# A Nanobody on a Proline-Centered Helical Patch

Pro90 is the landmark of this site. It sits on a helical stretch of the target, a DUF5615 domain-containing protein from Cytophagia, with Lys86 and Gln87 before it and Asp91, Leu93 and Val94 after it. Arg16 and the loop residues Glu18 and Asn19 lie at the other side of the patch.

The binder is a nanobody, numbered sequentially along the chain. In the starting model, its CDR2 covers the Pro90 side: Val50, Asn52 and Asn59 all touch that proline, and Asp53 forms a salt bridge (a pairing of opposite charges) with Lys86. In CDR3, Glu99 pairs with Arg16, and Met100 and Asn102 meet Asn19. Structures and outcomes alike are computed, not measured, and may be mistaken.

Target sequence: MKLLLDENVDVRFKFRFENTIHEVFTVRDMEWNGIKNGKLLQLAAEKGFNAFLCVDKNLPYQQNLTTLALPVIVLNVHRNVLPSLKQLLPDLLVLLNQTLKNQVYIVG

Starting binder sequence: QVQLVETGGGLVQPGGSLRLSCTASGFSIKDHAVTWYRQAPGKQRELVAVINDDGSRSNYTDSVRGRFTISRDNTKNMVYLQMNSLKPEDTAVYYCNVEMFNSWGQGTQVTVSS

A model of the two together, with the target as the first chain:
């Protein structure tokens, strides 16, 4: 899958996907810093991204959920740090192995 | 040379058990999640089980949950898949992979014959 990480996700999490079938890009890698969430998701869908990964539990509810442009995956951690994010990898990888709908998924 | 080698496959009757081993050489698996995949004839390769780097978390595809157990021994650079209550639909070539690799070993054949 081609995955977009929100800029608030610890960038070191991207490297846990190195040499997997998943291609991971940050908002900064795409030079999309400052694009608002609604336009960001639409742009990501147009550029062929398959899912958006974030840590902000409120971010998907700032959008109209009936019109999500791509799947949104919320990484539900107590602390937004690499050790906590790494603990979600088994559940995240199982989820990414499924066909995703344009809806919110909670991991963790 | 960096390698993953799968062993432990074989022919077994329905309801039987097998234990697969994944041996890494040329690198250390202690910092990496490890995933078992399988591929049946004519089908796409599918995820079976995953274990995180320290073994504290694991997950499984629904078809094997409760029957298969993934585990690891980082001191031996090995990961295991204990397969219990085997069914004919578990027949496949089984592969292990680490997050650092985008290449596959030869796998190990598991055949469950009624």
């Amino acid at each position: 899958m081609k995955l977009l990480l929100d800029e608030n996700v610890d960038v070191r999490f991207k490297f846990r996907f190195e040499n997997t079938i998943h291609e991971v890009f940050t908002v900064r890698d795409m030079e999309w810093n400052g694009i608002k969430n609604g336009k960001l998701l639409q742009l990501a869908a147009e550029k062929g991204f398959n899912a958006f990964l974030c840590v902000d539990k409120n971010l998907p509810y700032q959008q109209n959920l009936t019109t999500l442009a791509l799947p949104v995956i919320v990484l539900n951690v107590h602390r937004n740090v690499l050790p906590s994010l790494k603990q979600l990898l088994p559940d995240l990888l199982v989820l990414l192995n499924q066909t995703l709908k344009n809806q919110v998924y909670i991991v963790g | 040379q960096v390698q993953l080698v799968e062993t432990g496959g074989g022919l077994v009757q329905p309801g039987g058990s097998l234990r697969l081993s994944c041996t890494a050489s040329g690198f250390s698996i202690k910092d990496h999640a490890v995933t078992w995949y399988r591929q049946a004839p004519g089908k796409q390769r599918e995820l079976v089980a995953v274990i995180n780097d320290d073994g504290s978390r694991s997950n499984y595809t629904d078809s094997v949950r409760g029957r298969f157990t993934i585990s690891r021994d980082n001191t031996k650079n090995m990961v295991y898949l204990q397969m219990n209550s085997l069914k004919p639909e578990d027949t496949a070539v089984y592969y292990c992979n680490v997050e650092m690799f985008n290449s596959w070993g030869q796998g190990t054949q598991v055949t469950v014959s009624s």

Each swap is made on the current lead, which changes only when a mutant is predicted to beat it.

## 1. p.Asn59Lys

What if Asn59, in CDR2, becomes lysine? The mutant comes out far behind in the prediction, so the starting design remains the current lead. Asn59 packs on the target's Pro90 and Val94 and hydrogen-bonds to Asp91. With lysine, the model settles on no reliable placement. Lysine's charge could in principle suit Asp91, so its extra length may be the problem.

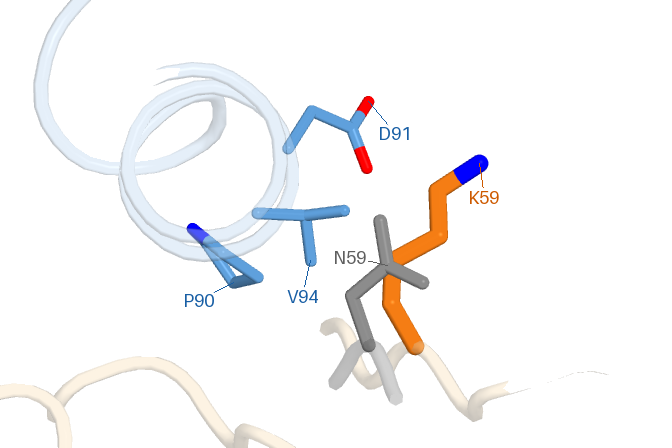
Close-up of p.Asn59Lys with the target's Pro90, Asp91 and Val94; the old side chain is gray, the new one orange and the target's residues blue. These views use one predicted model apiece and draw its polar contacts as dashes; the text follows the consensus of the predictions, so the two can differ.

## 2. p.Ala33Tyr

Can CDR1 do more if Ala33 becomes tyrosine? This swap is expected to help, and by a wide margin; the mutant becomes the current lead. Ala33 has no lasting contact with the target. Tyr33 packs on Arg16, Leu89 and Leu93, and its side chain hydrogen-bonds to the backbone of Arg16. A large aromatic ring with a polar end probably suits this mix of greasy and polar surface. Glu99 stops packing on Arg16 but keeps its salt bridge.

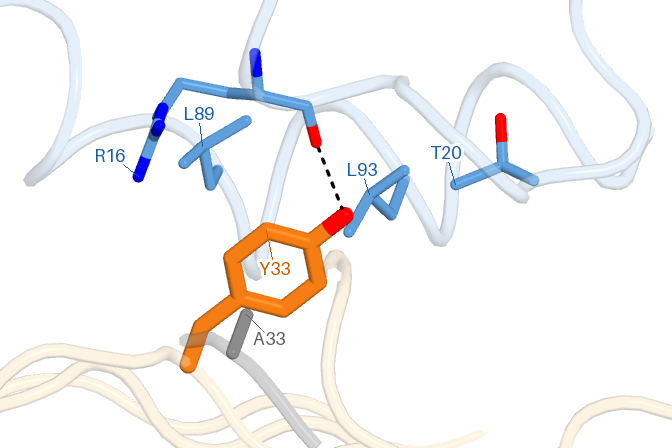
Close-up of p.Ala33Tyr with the target's Arg16, Thr20, Leu89 and Leu93.

## 3. p.Phe101Trp

Does a bigger aromatic at position 101, in CDR3, change anything? The mutant comes out level with the current lead, which stays. Phe101 only grazes the target's Asn19, and so does Trp101. Elsewhere, Glu99 regains packing on Arg16 while Leu47, a framework residue, loses Val94. The extra size seems to find no new surface to cover.

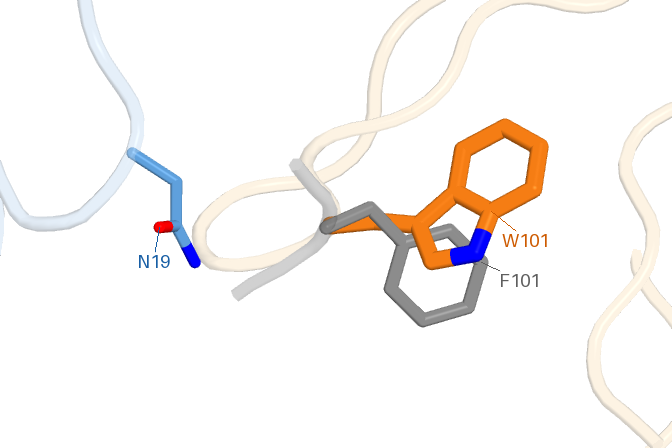
Close-up of p.Phe101Trp with the target's Asn19.

## 4. p.Asn59Ile

What if Asn59 turns greasy instead, as isoleucine? That is expected to hurt badly, and the current lead is kept. Asn59 still packs on the target's Pro90 and Val94 and hydrogen-bonds to Asp91; the isoleucine mutant has no dependable modelled pose. Isoleucine could pack but cannot make a side-chain hydrogen bond, so this spot probably needs a polar group as well as a modest size.

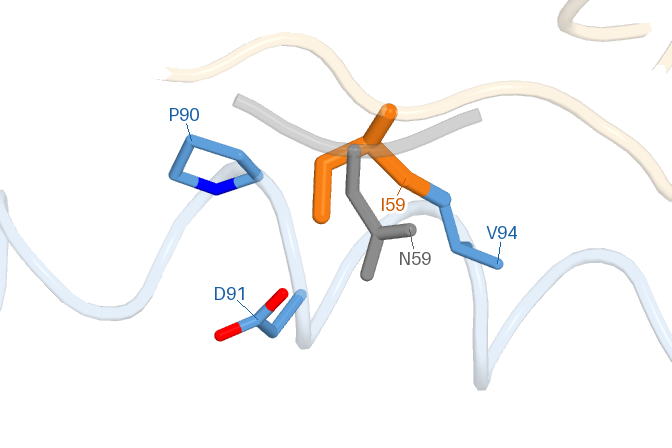
Close-up of p.Asn59Ile with the target's Pro90, Asp91 and Val94.

## 5. p.Ser58Trp

Would tryptophan at position 58, next door in CDR2, gain a hold? In the prediction it makes no real difference, and the current lead stands. Ser58 lies at the fringe of the target's Pro90 and Asp91, and Trp58 touches them just as lightly. Neighboring Arg57 picks up packing on Pro90, without a visible benefit. Bulk probably counts for little where it is not buried against the target.

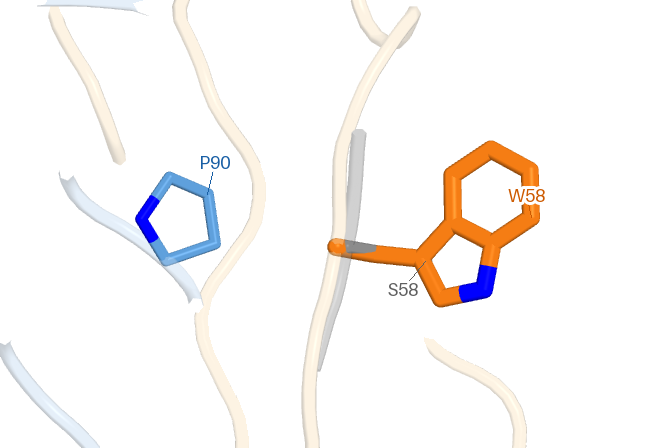
Close-up of p.Ser58Trp with the target's Pro90.

## 6. p.Val50Tyr

If tyrosine suits position 33, does it suit position 50 in CDR2? Here the mutant falls far behind in the prediction, and the current lead is unchanged. Val50 packs on the target's Pro90 and Leu93, whereas the tyrosine mutant yields no pose to trust. The likeliest reason is size: the space beside Pro90 may be too tight for a large ring.

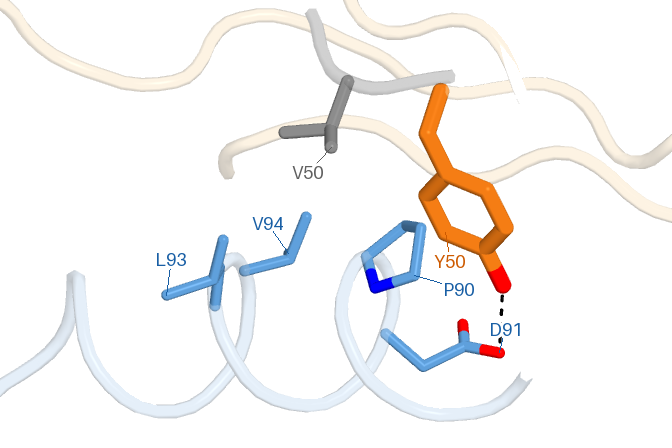
Close-up of p.Val50Tyr with the target's Pro90, Asp91, Leu93 and Val94.

## 7. p.Ser56Gly

How much does the side chain of Ser56, in CDR2, matter? Removing it leaves the prediction about where it was, so the current lead remains. Ser56 hydrogen-bonds to the target's Gln87, and Gly56 has no lasting contact. That bond is probably worth little, perhaps because water can satisfy the same polar groups.

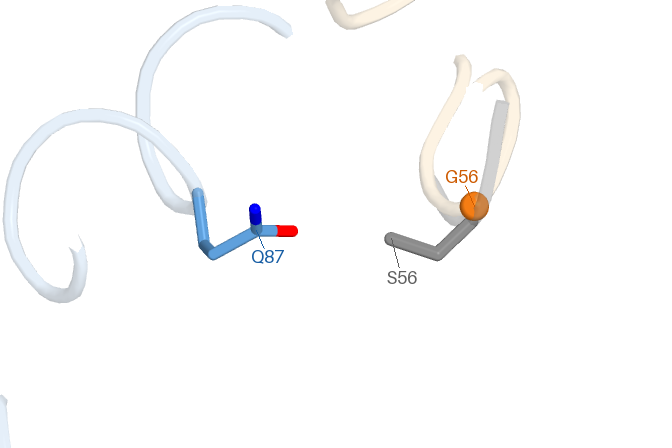
Close-up of p.Ser56Gly with the target's Gln87.

## 8. p.Asp31Leu

Can Asp31, in CDR1, give up its charge for leucine? The mutant comes out behind in the prediction, though not drastically, and the current lead holds. Asp31 sits at the edge of the target's Lys86; Leu31 makes no stable contact. Met100 also loses its backbone hydrogen bond to Asn19. A negative charge near Lys86 is plausibly favorable even without a close contact.

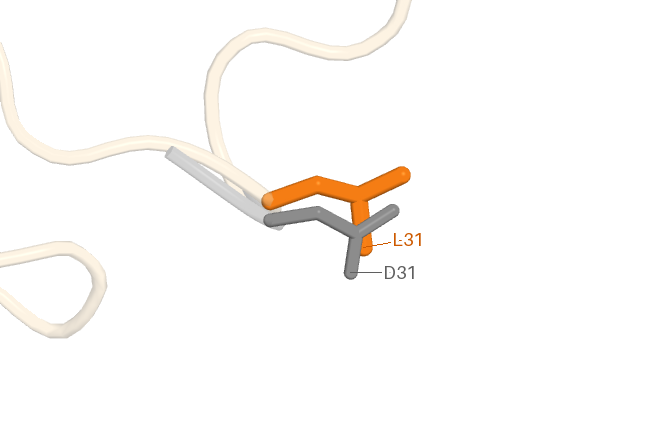
Close-up of p.Asp31Leu, with no target residue close enough to be drawn.

## 9. p.Asn102Arg

What does arginine bring to position 102, in CDR3? The swap is expected to help, and the mutant is the new current lead. Asn102 lightly touches the target's Asn19; Arg102 does the same and also reaches the edge of Glu18. Opposite charges may contribute, but such faint contacts explain little. Leu47 loses its packing on Val94 along the way.

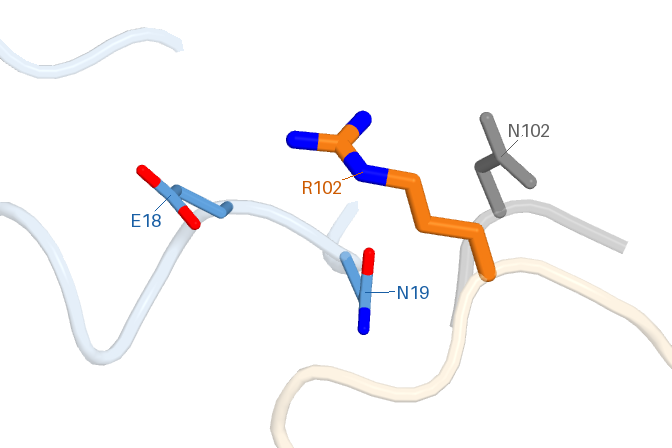
Close-up of p.Asn102Arg with the target's Glu18 and Asn19.

## 10. p.Val98Asn

Does a polar residue work at position 98, in CDR3? The mutant is predicted to perform about as well as the current lead, which is retained. Val98 brushes the target's Asn19, and Asn98 has no steady contact. Arg102 gains a hydrogen bond to Asn19, while Asn59 loses packing on Asp91. These small shifts may simply offset each other.

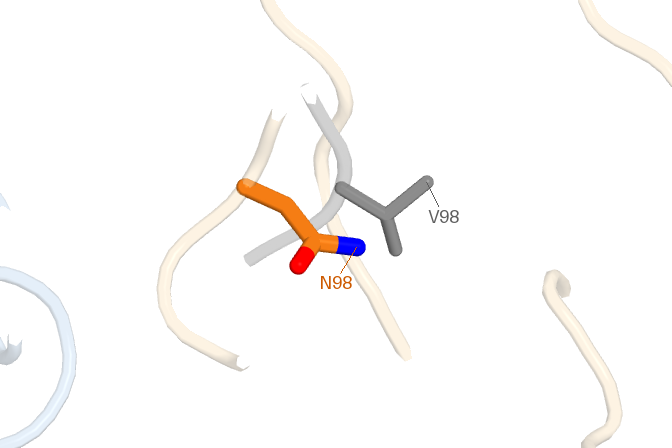
Close-up of p.Val98Asn, with no target residue close enough to be drawn.

## 11. p.Met100Gly

Is the side chain of Met100, in CDR3, needed at all? With glycine there, the mutant comes out ahead in the prediction and takes over as the current lead. Met100 uses its backbone to hydrogen-bond to the target's Asn19, and Gly100 does exactly the same. The side chain is evidently not required for that bond, but the contacts don't show where the gain comes from.

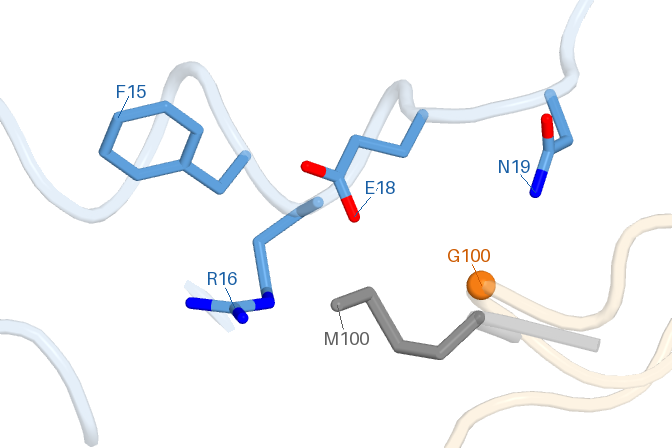
Close-up of p.Met100Gly with the target's Phe15, Arg16, Glu18 and Asn19.

## 12. p.Val50Pro

Back at position 50, what about compact proline? This swap is expected to help, and it is carried forward in the current lead. Val50 packs on the target's Pro90 and Leu93; Pro50 keeps both and adds Val94. A small, greasy side chain seems to match this greasy surface, in keeping with the trouble tyrosine has here.

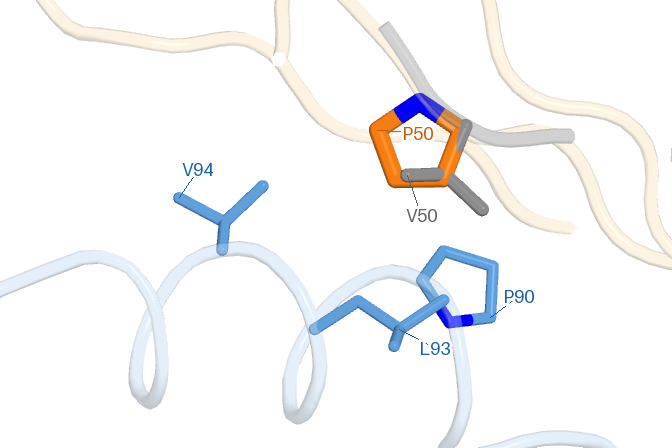
Close-up of p.Val50Pro with the target's Pro90, Leu93 and Val94.

## 13. p.Glu99Leu

Can Glu99, in CDR3, be replaced by leucine? The prediction puts this mutant far behind, leaving the current lead in place. Glu99 forms a salt bridge with the target's Arg16. Leucine is similar in size but uncharged, and the model offers no convincing pose. Losing the charge opposite Arg16 is the probable cause.

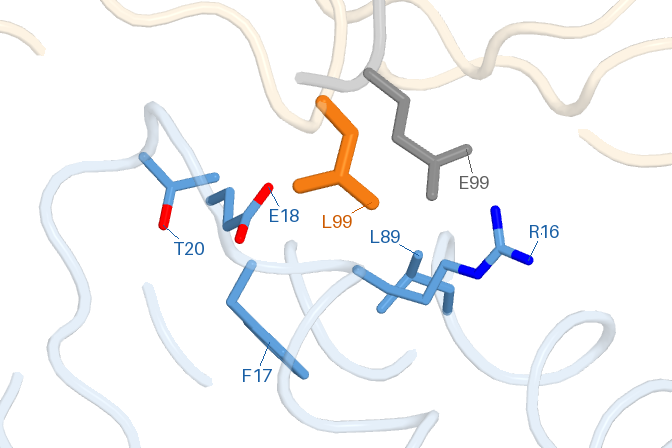
Close-up of p.Glu99Leu with the target's Arg16, Phe17, Glu18, Thr20 and Leu89.

## 14. p.Arg57Gly

What if Arg57, in CDR2, is cut back to glycine? That is expected to hurt severely, so the current lead stays. Arg57 makes a salt bridge with the target's Asp91; for the glycine mutant, no placement is reliable. Loss of the positive charge near Asp91 may contribute, though the result cannot separate that from glycine's added flexibility.

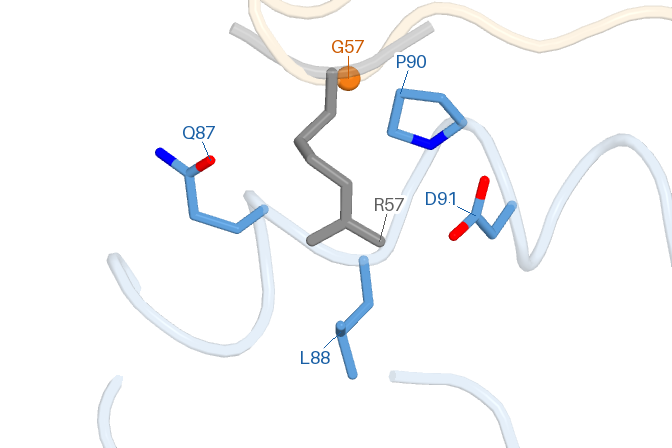
Close-up of p.Arg57Gly with the target's Gln87, Leu88, Pro90 and Asp91.

## 15. p.Glu99Asp

If charge matters at position 99, is shorter aspartate enough? It is not, by this prediction: the mutant lands far behind and the current lead is kept. Asp99 retains the salt bridge with the target's Arg16 and even packs on it. Elsewhere, Asp31 gains a backbone hydrogen bond to Lys86, Leu47 trades Leu93 for Val94 and Asn97, Arg57 loses its salt bridge with Asp91, and Asn59 loses packing there. The shorter side chain may keep its partner only by shifting the rest of the interface.

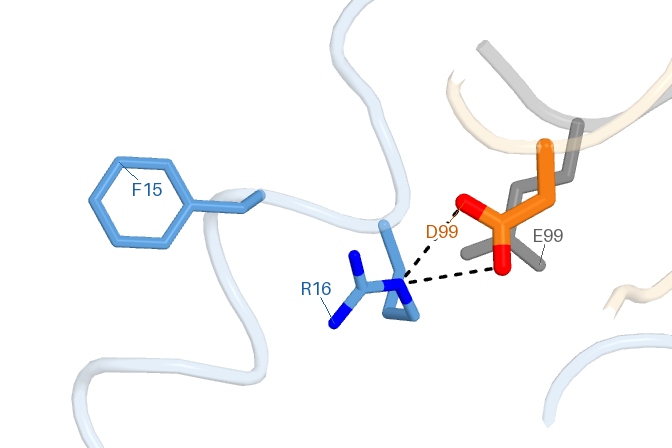
Close-up of p.Glu99Asp with the target's Phe15 and Arg16.

## 16. p.Phe101Lys

Does position 101 tolerate a charge? Lysine comes out even with the current lead in the prediction, and the lead does not change. Like Phe101, Lys101 merely skims the target's Asn19. The Arg57 salt bridge with Asp91 disappears here too, yet with no clear penalty, so that bridge alone may not explain the glycine result at position 57.

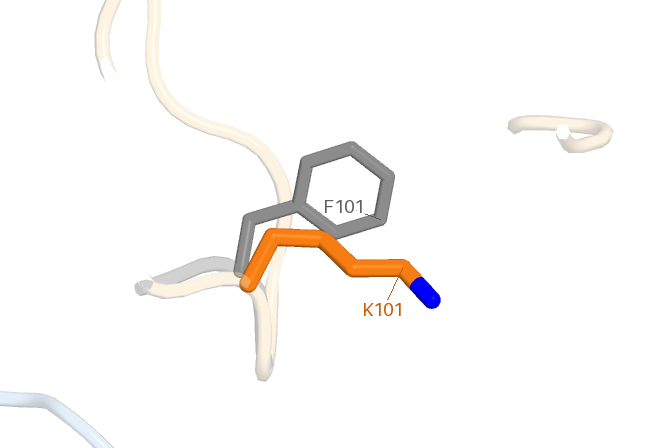
Close-up of p.Phe101Lys, with no target residue close enough to be drawn.

## 17. p.Arg102Asn

Does the current lead still depend on Arg102? Returning it to asparagine gives a nearly equal prediction, and the lead keeps its arginine. Arg102 now packs on the target's Asn19 and hydrogen-bonds to it; Asn102 keeps only the packing. The extra hydrogen bond probably adds little, and arginine's earlier advantage may depend on the surrounding sequence.

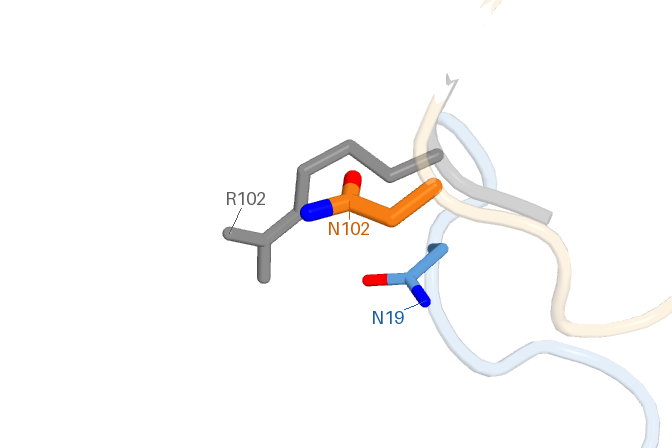
Close-up of p.Arg102Asn with the target's Asn19.

## 18. p.Asp31Glu

Is a longer acid as good at position 31? The mutant is predicted to match the current lead, which is left as it is. Both Asp31 and Glu31 sit at the margin of the target's Lys86, and Arg57 again loses its salt bridge with Asp91. Keeping the negative charge probably matters more than its exact reach.

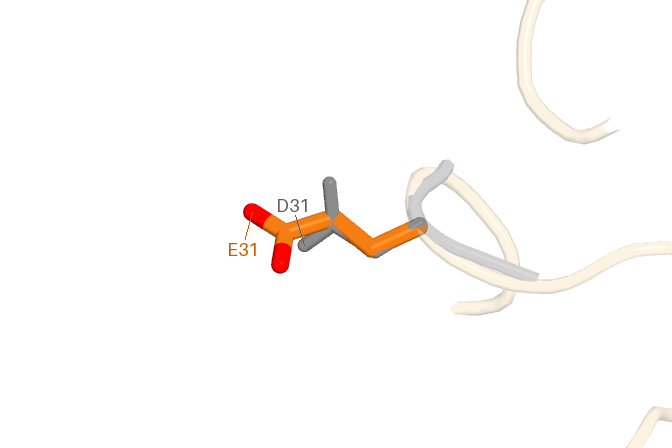
Close-up of p.Asp31Glu, with no target residue close enough to be drawn.

## What this target wants from a binder

The overall best design carries p.Ala33Tyr, p.Asn102Arg, p.Met100Gly and p.Val50Pro, and is predicted to rank far ahead of the start.

Final binder sequence: QVQLVETGGGLVQPGGSLRLSCTASGFSIKDHYVTWYRQAPGKQRELVAPINDDGSRSNYTDSVRGRFTISRDNTKNMVYLQMNSLKPEDTAVYYCNVEGFRSWGQGTQVTVSS

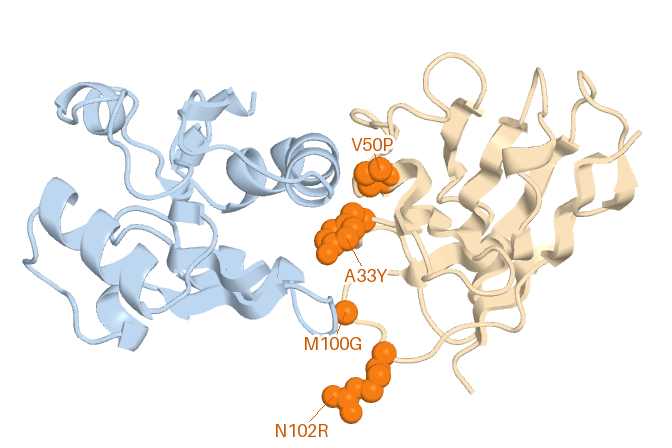
The whole final complex, with the target pale blue, the binder pale orange and the side chains that differ from the start shown as orange spheres.

For this target, the predictions favor a large aromatic with a polar end at binder position 33, reaching Arg16, Leu89 and Leu93. Beside Pro90, they favor a compact, greasy residue at position 50 and asparagine at position 59, where neither a long charged chain nor a purely greasy one does well. Position 99 appears to want glutamate specifically: leucine lacks the charge, and aspartate has it but is shorter.

Arginine at 57 looks worth keeping, though its salt bridge with Asp91 comes and goes without consistent effect. An acid at 31 suits the neighborhood of Lys86. Asn52 and Asp53, which meet Gln87, Pro90 and Lys86, hold their contacts in the final model but were never varied, so their importance is untested.

At position 100, the backbone makes the contact and glycine is favored, for reasons the contacts leave open. Arginine at 102 is a weaker preference, since asparagine later does about as well. Positions 56, 58, 98 and 101 tolerate the changes tried, so they offer room for other needs. What to avoid, on these predictions, is bulk against Pro90 and any loss of charge or length opposite Arg16.